The target is the death-on-curing protein from Clostridium.

Target sequence: MLVFSMDEVLTLHRKIVNRTGGSHGVRDKALLKSALENPFQTFAGMDLYKDDIEKIAVLSYSVINNHCMLDGNKRLGISLLCLLCQLNNIDISYTQKELIKLGLSIAKDEFNKDDIEKWIRNHMAK

Starting binder: MQSKKELQKELIRLLLSDDDDNDEKAKKIAKKLKKKGSGIFAIIAFFLGDSPEAKAFFNALIKI

Co-folded model of the target and the binder:
Amino acid sequence: MLVFSMDEVLTLHRKIVNRTGGSHGVRDKALLKSALENPFQTFAGMDLYKDDIEKIAVLSYSVINNHCMLDGNKRLGISLLCLLCQLNNIDISYTQKELIKLGLSIAKDEFNKDDIEKWIRNHMAK
Amino acid sequence: MQSKKELQKELIRLLLSDDDDNDEKAKKIAKKLKKKGSGIFAIIAFFLGDSPEAKAFFNALIKI
């Protein structure tokens, strides 16, 4: 799976905040690093999350709900989901309204990792 | 000749580099993507300008 470096994620966040408003900065860099590494955790020598879509779902969930940044955590998590799908040949399509609903559902803890995974699979282009 | 998907991947990497000099390379790729179809990918267009696709994505992000 192709991933973003910490520097690439920080650049993405800076560009999001510049364009959409809010405070720049990382609230907890260790939490951000943990959220980026979490999809690749192993248990008993085996990947805990086995495919790219599961990994992307876990990453987006962690970024949104761990409050890694001072501002724009929801925006960052959703942007990472969309960009990682693109980077890994997972072609998704969605409306503005669907994307807003996804971001809000994750932040309200109405969508867990499995719901995000299903959302991605249901929005894949044929 | 690069596919639309390969051009999109290259554009993402350029836009997320910490080197603003890559913006001219990114503009060239974005222009190629625009010629190949109805849209620059909404996130990609976000960094490069005012396309309807970029505005739509930002409007969604602001409401999240």

All structures and outcomes below come from comparing computationally predicted complexes, not from measurement.

## Mutant 1

In p.Phe46Leu + p.Ala60Gly + p.Leu61Gln, the original residues meet target Arg19, Gln96/Ile100 and Arg75, respectively. Predicted affinity decreases, and no reliable pose emerges. Lost nonpolar surface and a helix-loosening glycine may both contribute.

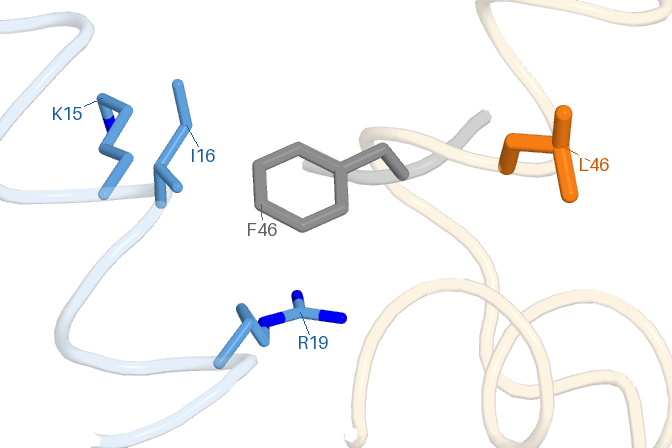
Binder p.Phe46Leu, superposed on the earlier pose near target Lys15, Ile16 and Arg19 (old side chain gray, new orange, target blue). Only one of the repeated predictions is pictured each time, with dashes for its possible hydrogen bonds; a bond that most other predictions lack is treated as absent in the text.

## Mutant 2

The mutation p.Leu48Trp enlarges a helix 3 residue that grazes target Arg19. Computed binding is essentially unchanged. Tryptophan finds no lasting contact, suggesting a position peripheral to the interface.

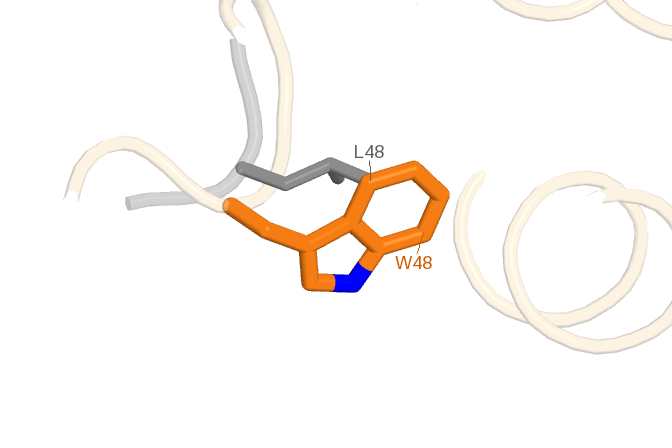
Binder p.Leu48Trp, with no target residue near enough to draw.

## Mutant 3

Next is p.Ile12Thr + p.Arg13Gln + p.Leu16Met + p.Ile43Val. Binder Ile12 and Leu16 share target Phe4, Arg13 bonds to target Val3 and Glu8, and Ile43 rests on target Leu83. The mutant ranks lower and cannot be placed reliably. Smaller hydrophobic residues and removal of a salt-bridging charge are plausible causes.

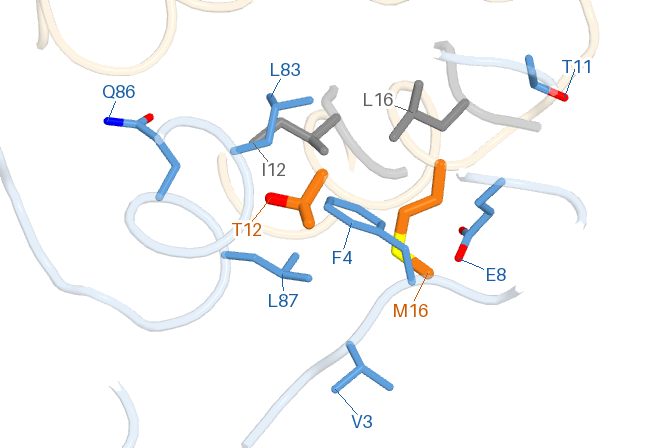
Binder p.Leu16Met + p.Ile12Thr, superposed on the earlier pose near target Phe4, Glu8 and Leu83.

## Mutant 4

The loop mutation p.Ile40Leu replaces a residue with no persistent target contact. It is predicted to strengthen binding and becomes the incumbent. Leucine makes no steady contact either, so the effect is probably indirect: binder Asp23, Ile43 and Phe47 gain target Lys15, Ser79 and Ile16, respectively.

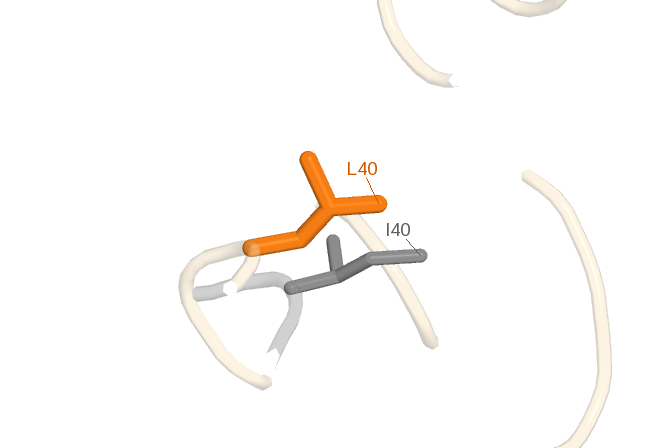
Binder p.Ile40Leu, with no target residue within drawing range.

## Mutant 5

In p.Lys9Glu + p.Leu16Ile + p.Phe41Tyr, the outgoing residues touch target Leu2/Leu87, Phe4/Glu8/Leu12 and Gln86, respectively. Computed binding goes down. Binder Glu9 loses target Leu2, Ile16 loses target Leu12, and Tyr41 disengages. Thinner packing may be responsible, but no single mutation can be blamed.

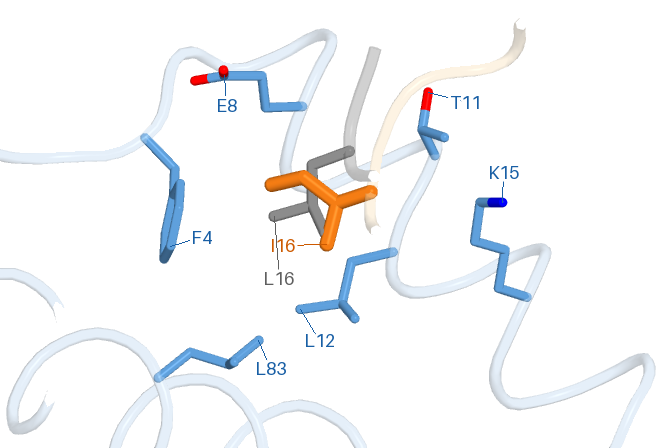
Binder p.Leu16Ile beside target Phe4, Glu8 and Leu12.

## Mutant 6

The set p.Leu16Phe + p.Phe47Leu + p.Phe57Met + p.Leu61Lys alters two residues sharing target Leu12 and two that lie against target Leu99 and Arg75. Predicted affinity decreases sharply, leaving the pose uncertain. Phenylalanine may crowd its site, and binder Lys61 could repel target Arg75.

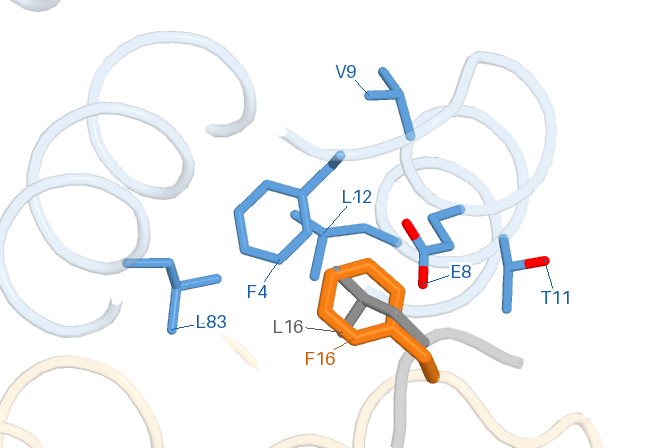
Binder p.Leu16Phe near target Phe4, Glu8 and Leu12.

## Mutant 7

In p.Lys9Leu + p.Phe41Leu + p.Phe46Trp + p.Ile64Leu, the first three residues contact target Leu2/Leu87, Gln86 and Arg19. Binder Ile64 sits among target Lys74, Ile78, Ile100 and Gly103. The mutant ranks lower. Binder Leu64 adds target Arg75 and Leu104, but Leu41 disengages, Trp46 shifts its packing to target Leu83, and Ile43 loses that residue. The bulkier ring may displace its neighbor.

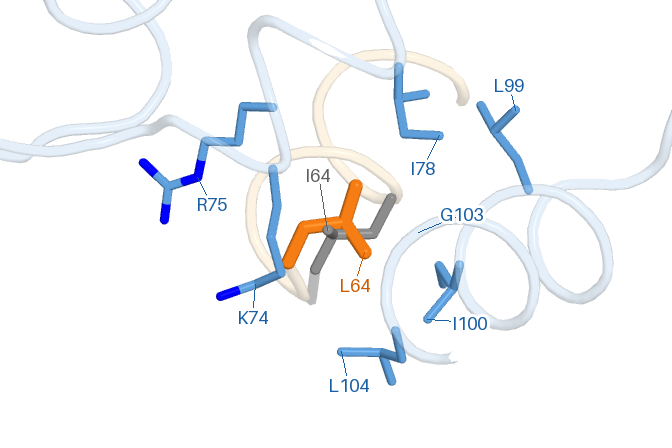
Binder p.Ile64Leu among target Lys74, Arg75, Ile78, Ile100 and Leu104.

## Mutant 8

With p.Gly39Asn, a loop glycine lacking steady target contact acquires a side chain. This is predicted to weaken binding. Asparagine only brushes target Gln86 and Ile92, while binder Phe41 loses target Gln86. The loop may rearrange without adequate compensation in this background.

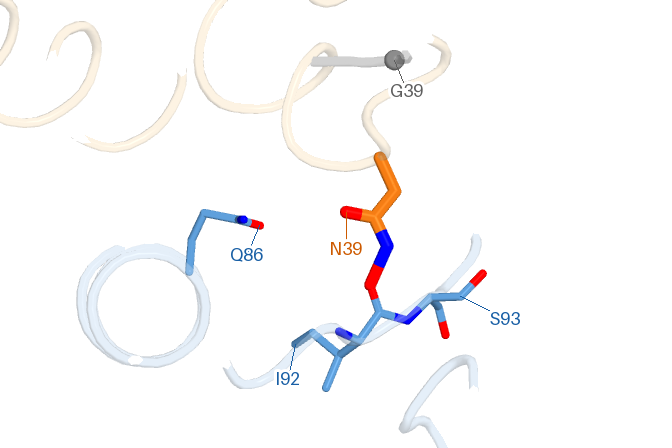
Binder p.Gly39Asn near target Gln86 and Ile92, with the old binder superposed on the new pose.

## Mutant 9

The combination p.Arg13Ala + p.Leu16Phe + p.Asp18Gln + p.Phe41Leu changes the salt bridge partner of target Glu8, residues packed against target Phe4 and Gln86, and an aspartate skimming target Arg14. Computed binding drops steeply, with no dependable pose. Alanine cannot replace arginine's polar bonds, and binder Phe16 may again be too large.

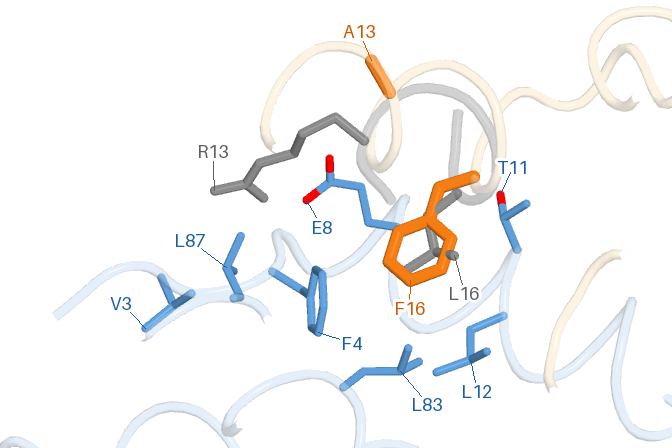
Binder p.Leu16Phe + p.Arg13Ala near target Val3, Phe4 and Glu8.

## Mutant 10

In p.Ile12Met + p.Phe41Gln + p.Phe46Leu + p.Leu61Phe, the old side chains cover target Phe4/Gln86, Gln86, Arg19 and Arg75, respectively. The mutant ranks far lower, and its placement is unresolved. Reshaping four packing residues at once probably spoils the fit.

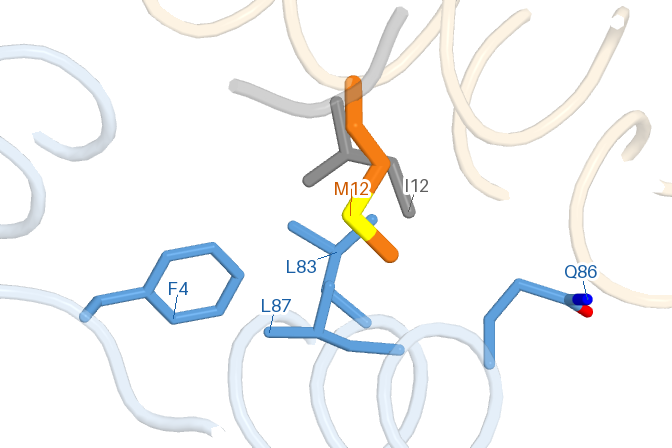
Binder p.Ile12Met near target Phe4, Leu83, Gln86 and Leu87.

## Mutant 11

The set p.Lys5Leu + p.Leu16Gly + p.Asn59Ser + p.Leu61Trp replaces two residues grazing target Asn89 and Gln96, and two leucines seated on target Phe4 and Arg75. It is predicted to destabilize the complex greatly, and no trustworthy pose remains. Glycine likely leaves a cavity, while tryptophan may not fit.

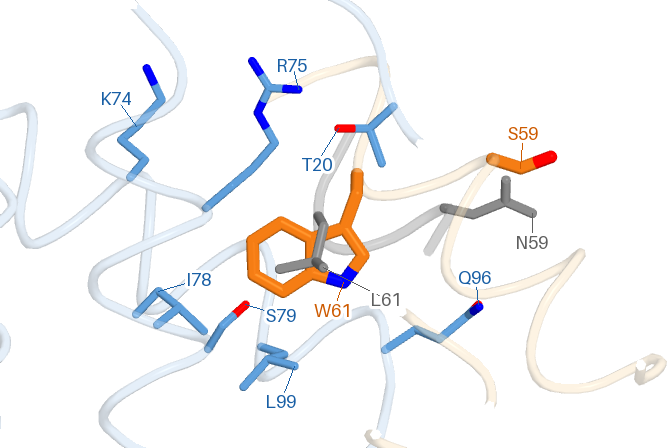
Binder p.Leu61Trp + p.Asn59Ser near target Thr20, Arg75 and Gln96.

## Mutant 12

In p.Lys5Ala + p.Asp18Glu + p.Ala60Ile + p.Ile64Leu, the first two residues lightly touch target Asn89/Asp91 and Thr11/Arg14. The other two share target Ile100. Predicted affinity increases, and all four mutations are carried forward. Binder Ile60 adds target Leu99, and Leu64 adds target Arg75 and Leu104. Fuller hydrophobic coverage is a plausible explanation, although binder Phe57 loses target Leu99.

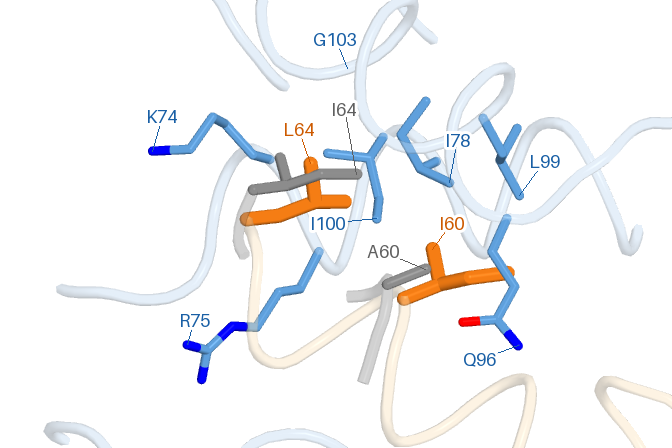
Binder p.Ile64Leu + p.Ala60Ile beside target Arg75, Leu99 and Ile100.

## Mutant 13

Tested alone, p.Lys9Glu reverses the charge of a helix 1 residue lying on target Leu2. Computed binding goes up, giving a new incumbent. Glutamate packs against target Leu87 instead and forms no salt bridge, so the contacts do not explain the gain.

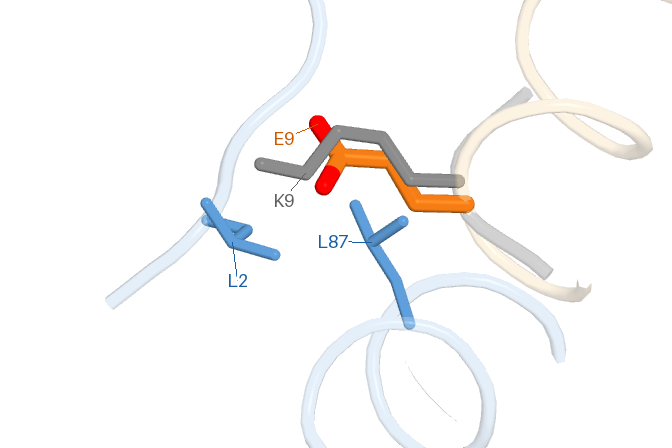
Binder p.Lys9Glu near target Leu2 and Leu87.

## Mutant 14

The reversion p.Leu64Ile changes the terminal residue, which contacts target Lys74, Arg75, Ile78, Ile100, Gly103 and Leu104. The ranking hardly moves, and leucine stays. Isoleucine loses the last two contacts but keeps the backbone hydrogen bond to target Lys74. Either isomer seems adequate, so this position probably did not drive the gain in mutant 12.

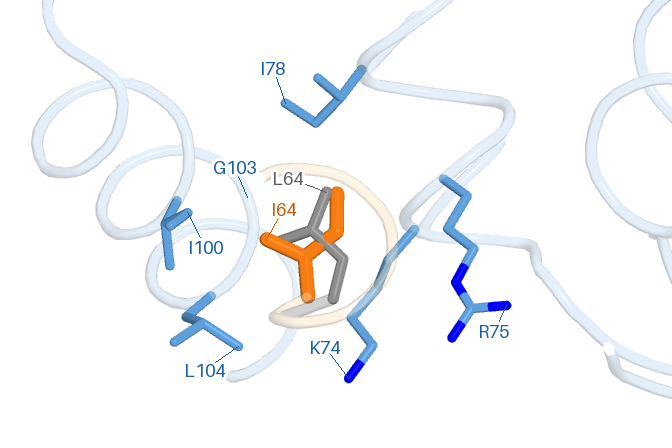
Binder p.Leu64Ile among target Lys74, Ile78, Ile100 and Leu104.

## Mutant 15

In p.Ile12Tyr + p.Phe47Leu + p.Lys63Met, the outgoing residues pack against target Phe4/Leu83/Leu87, Leu12/Lys15 and Ile100, respectively. Predicted affinity decreases markedly. Binder Tyr12 gains a hydrogen bond to target Gln86, but Leu47 loses its packing and Glu18 approaches the like-charged target Asp7. The large tyrosine may push helix 1 out of position.

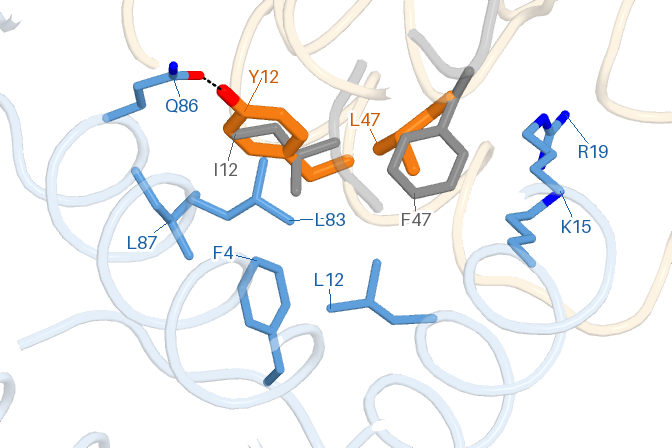
Binder p.Ile12Tyr + p.Phe47Leu near target Phe4, Leu12, Lys15 and Gln86.

## Mutant 16

The combination p.Gly39Asn + p.Ala45Ser + p.Lys63Ser changes two residues without steady contacts and one resting on target Ile100. It is predicted to stabilize the complex and replaces the incumbent. Binder Ser63 retains that contact, Ser45 makes none, and Asn39 now packs on target Tyr94 and bonds to its backbone. This attachment may help, but the contrast with mutant 8 suggests dependence on context.

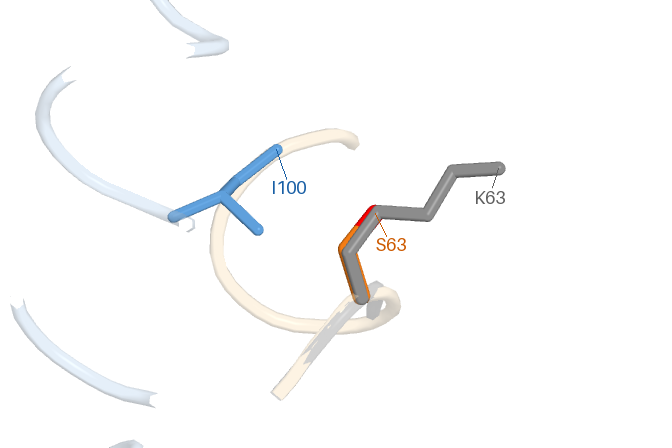
Binder p.Lys63Ser beside target Ile100.

## Mutant 17

In p.Leu16Ile + p.Ala30Val + p.Asn39His + p.Phe47Leu, binder Leu16 and Phe47 share target Leu12, Asn39 holds target Tyr94, and Ala30 has no lasting contact. The mutant ranks higher and is retained. Binder Ile16 preserves the packing, Leu47 adds target Leu83, and the His39 and Phe41 backbones bond to target Gln86. Binder Gln8 also bonds to target Asn89. This polar network may underlie the gain, though no mutation is isolated.

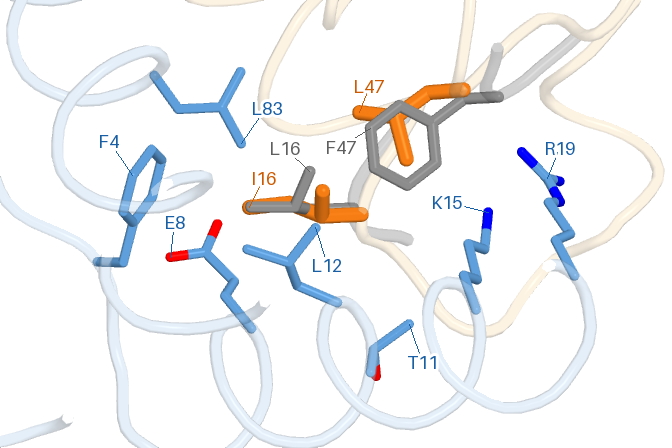
Binder p.Leu16Ile + p.Phe47Leu near target Phe4, Leu12, Lys15 and Leu83.

## Mutant 18

The set p.Ile16Asn + p.Leu40Gln + p.Ala56Glu + p.Ile62Val replaces isoleucines packed on target Phe4/Glu8/Leu12 and Thr20, plus residues grazing target Gln86 and Gln96. Computed binding goes down substantially, without a credible pose. Placing polar asparagine against a largely hydrophobic patch is one likely cost.

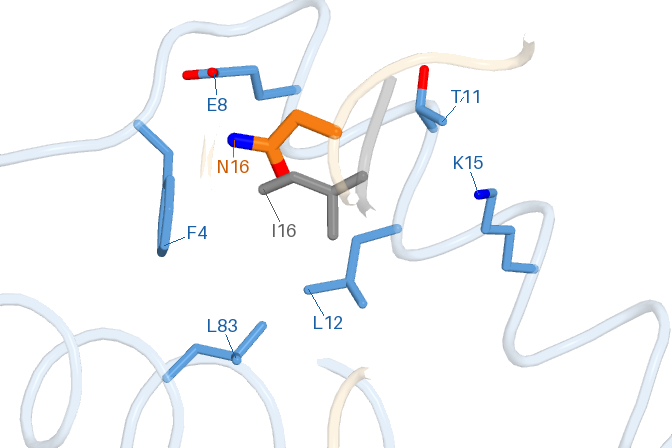
Binder p.Ile16Asn, superposed on the earlier pose near target Phe4, Glu8 and Leu12.

## Mutant 19

The mutation p.Gln8Glu alters a helix 1 amide that hydrogen-bonds to target Asn89 and to both the side chain and backbone of target Gln86. It is predicted to weaken binding. Only the bond to that side chain survives, and the backbones of binder His39 and Phe41 also release target Gln86. Glutamate lacks the amide's hydrogen donor, which probably undoes the network.

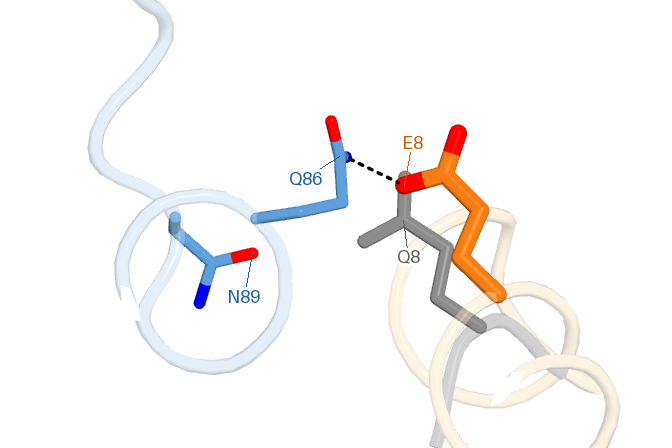
Binder p.Gln8Glu beside target Gln86 and Asn89.

## Final design

Mutant 17 is the best overall, ranking far above the start with a confidently predicted interface.

Final binder: MQSKAELQEELIRLLISEDDDNDEKAKKIVKKLKKKGSHLFAIISFLLGDSPEAKAFFNILISL

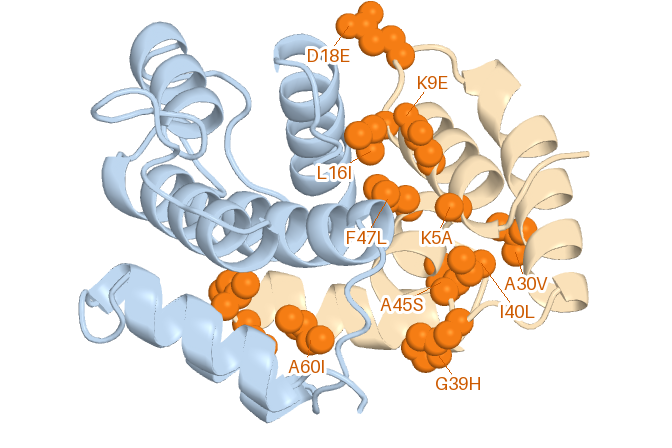
The final complex, with target pale blue, binder pale orange and side chains differing from the start as orange spheres.

The predictions favor medium-sized aliphatic residues at binder positions 12, 16, 43 and 47, covering target Phe4, Leu12, Leu83 and Leu87. They also favor Ile60 with leucine or isoleucine at binder position 64 around target Ile100, and binder Leu61 against target Thr20 and Arg75. The best models keep phenylalanine at binder positions 41 and 46, beside target Gln86 and Arg19.

The preferred polar anchors are binder Arg13, paired with target Glu8 and the Val3 backbone, and a neutral amide at binder position 8 for target Gln86 and Asn89. Single mutations also support binder Glu9 and Leu40, for less evident reasons.

The predictions disfavor glutamate at binder position 8, loss of Arg13, replacement of Leu61, and aromatic or polar residues at positions 12 and 16, along with glycine at 16. Apart from the first, these warnings rest on combined mutations and remain tentative for any one position.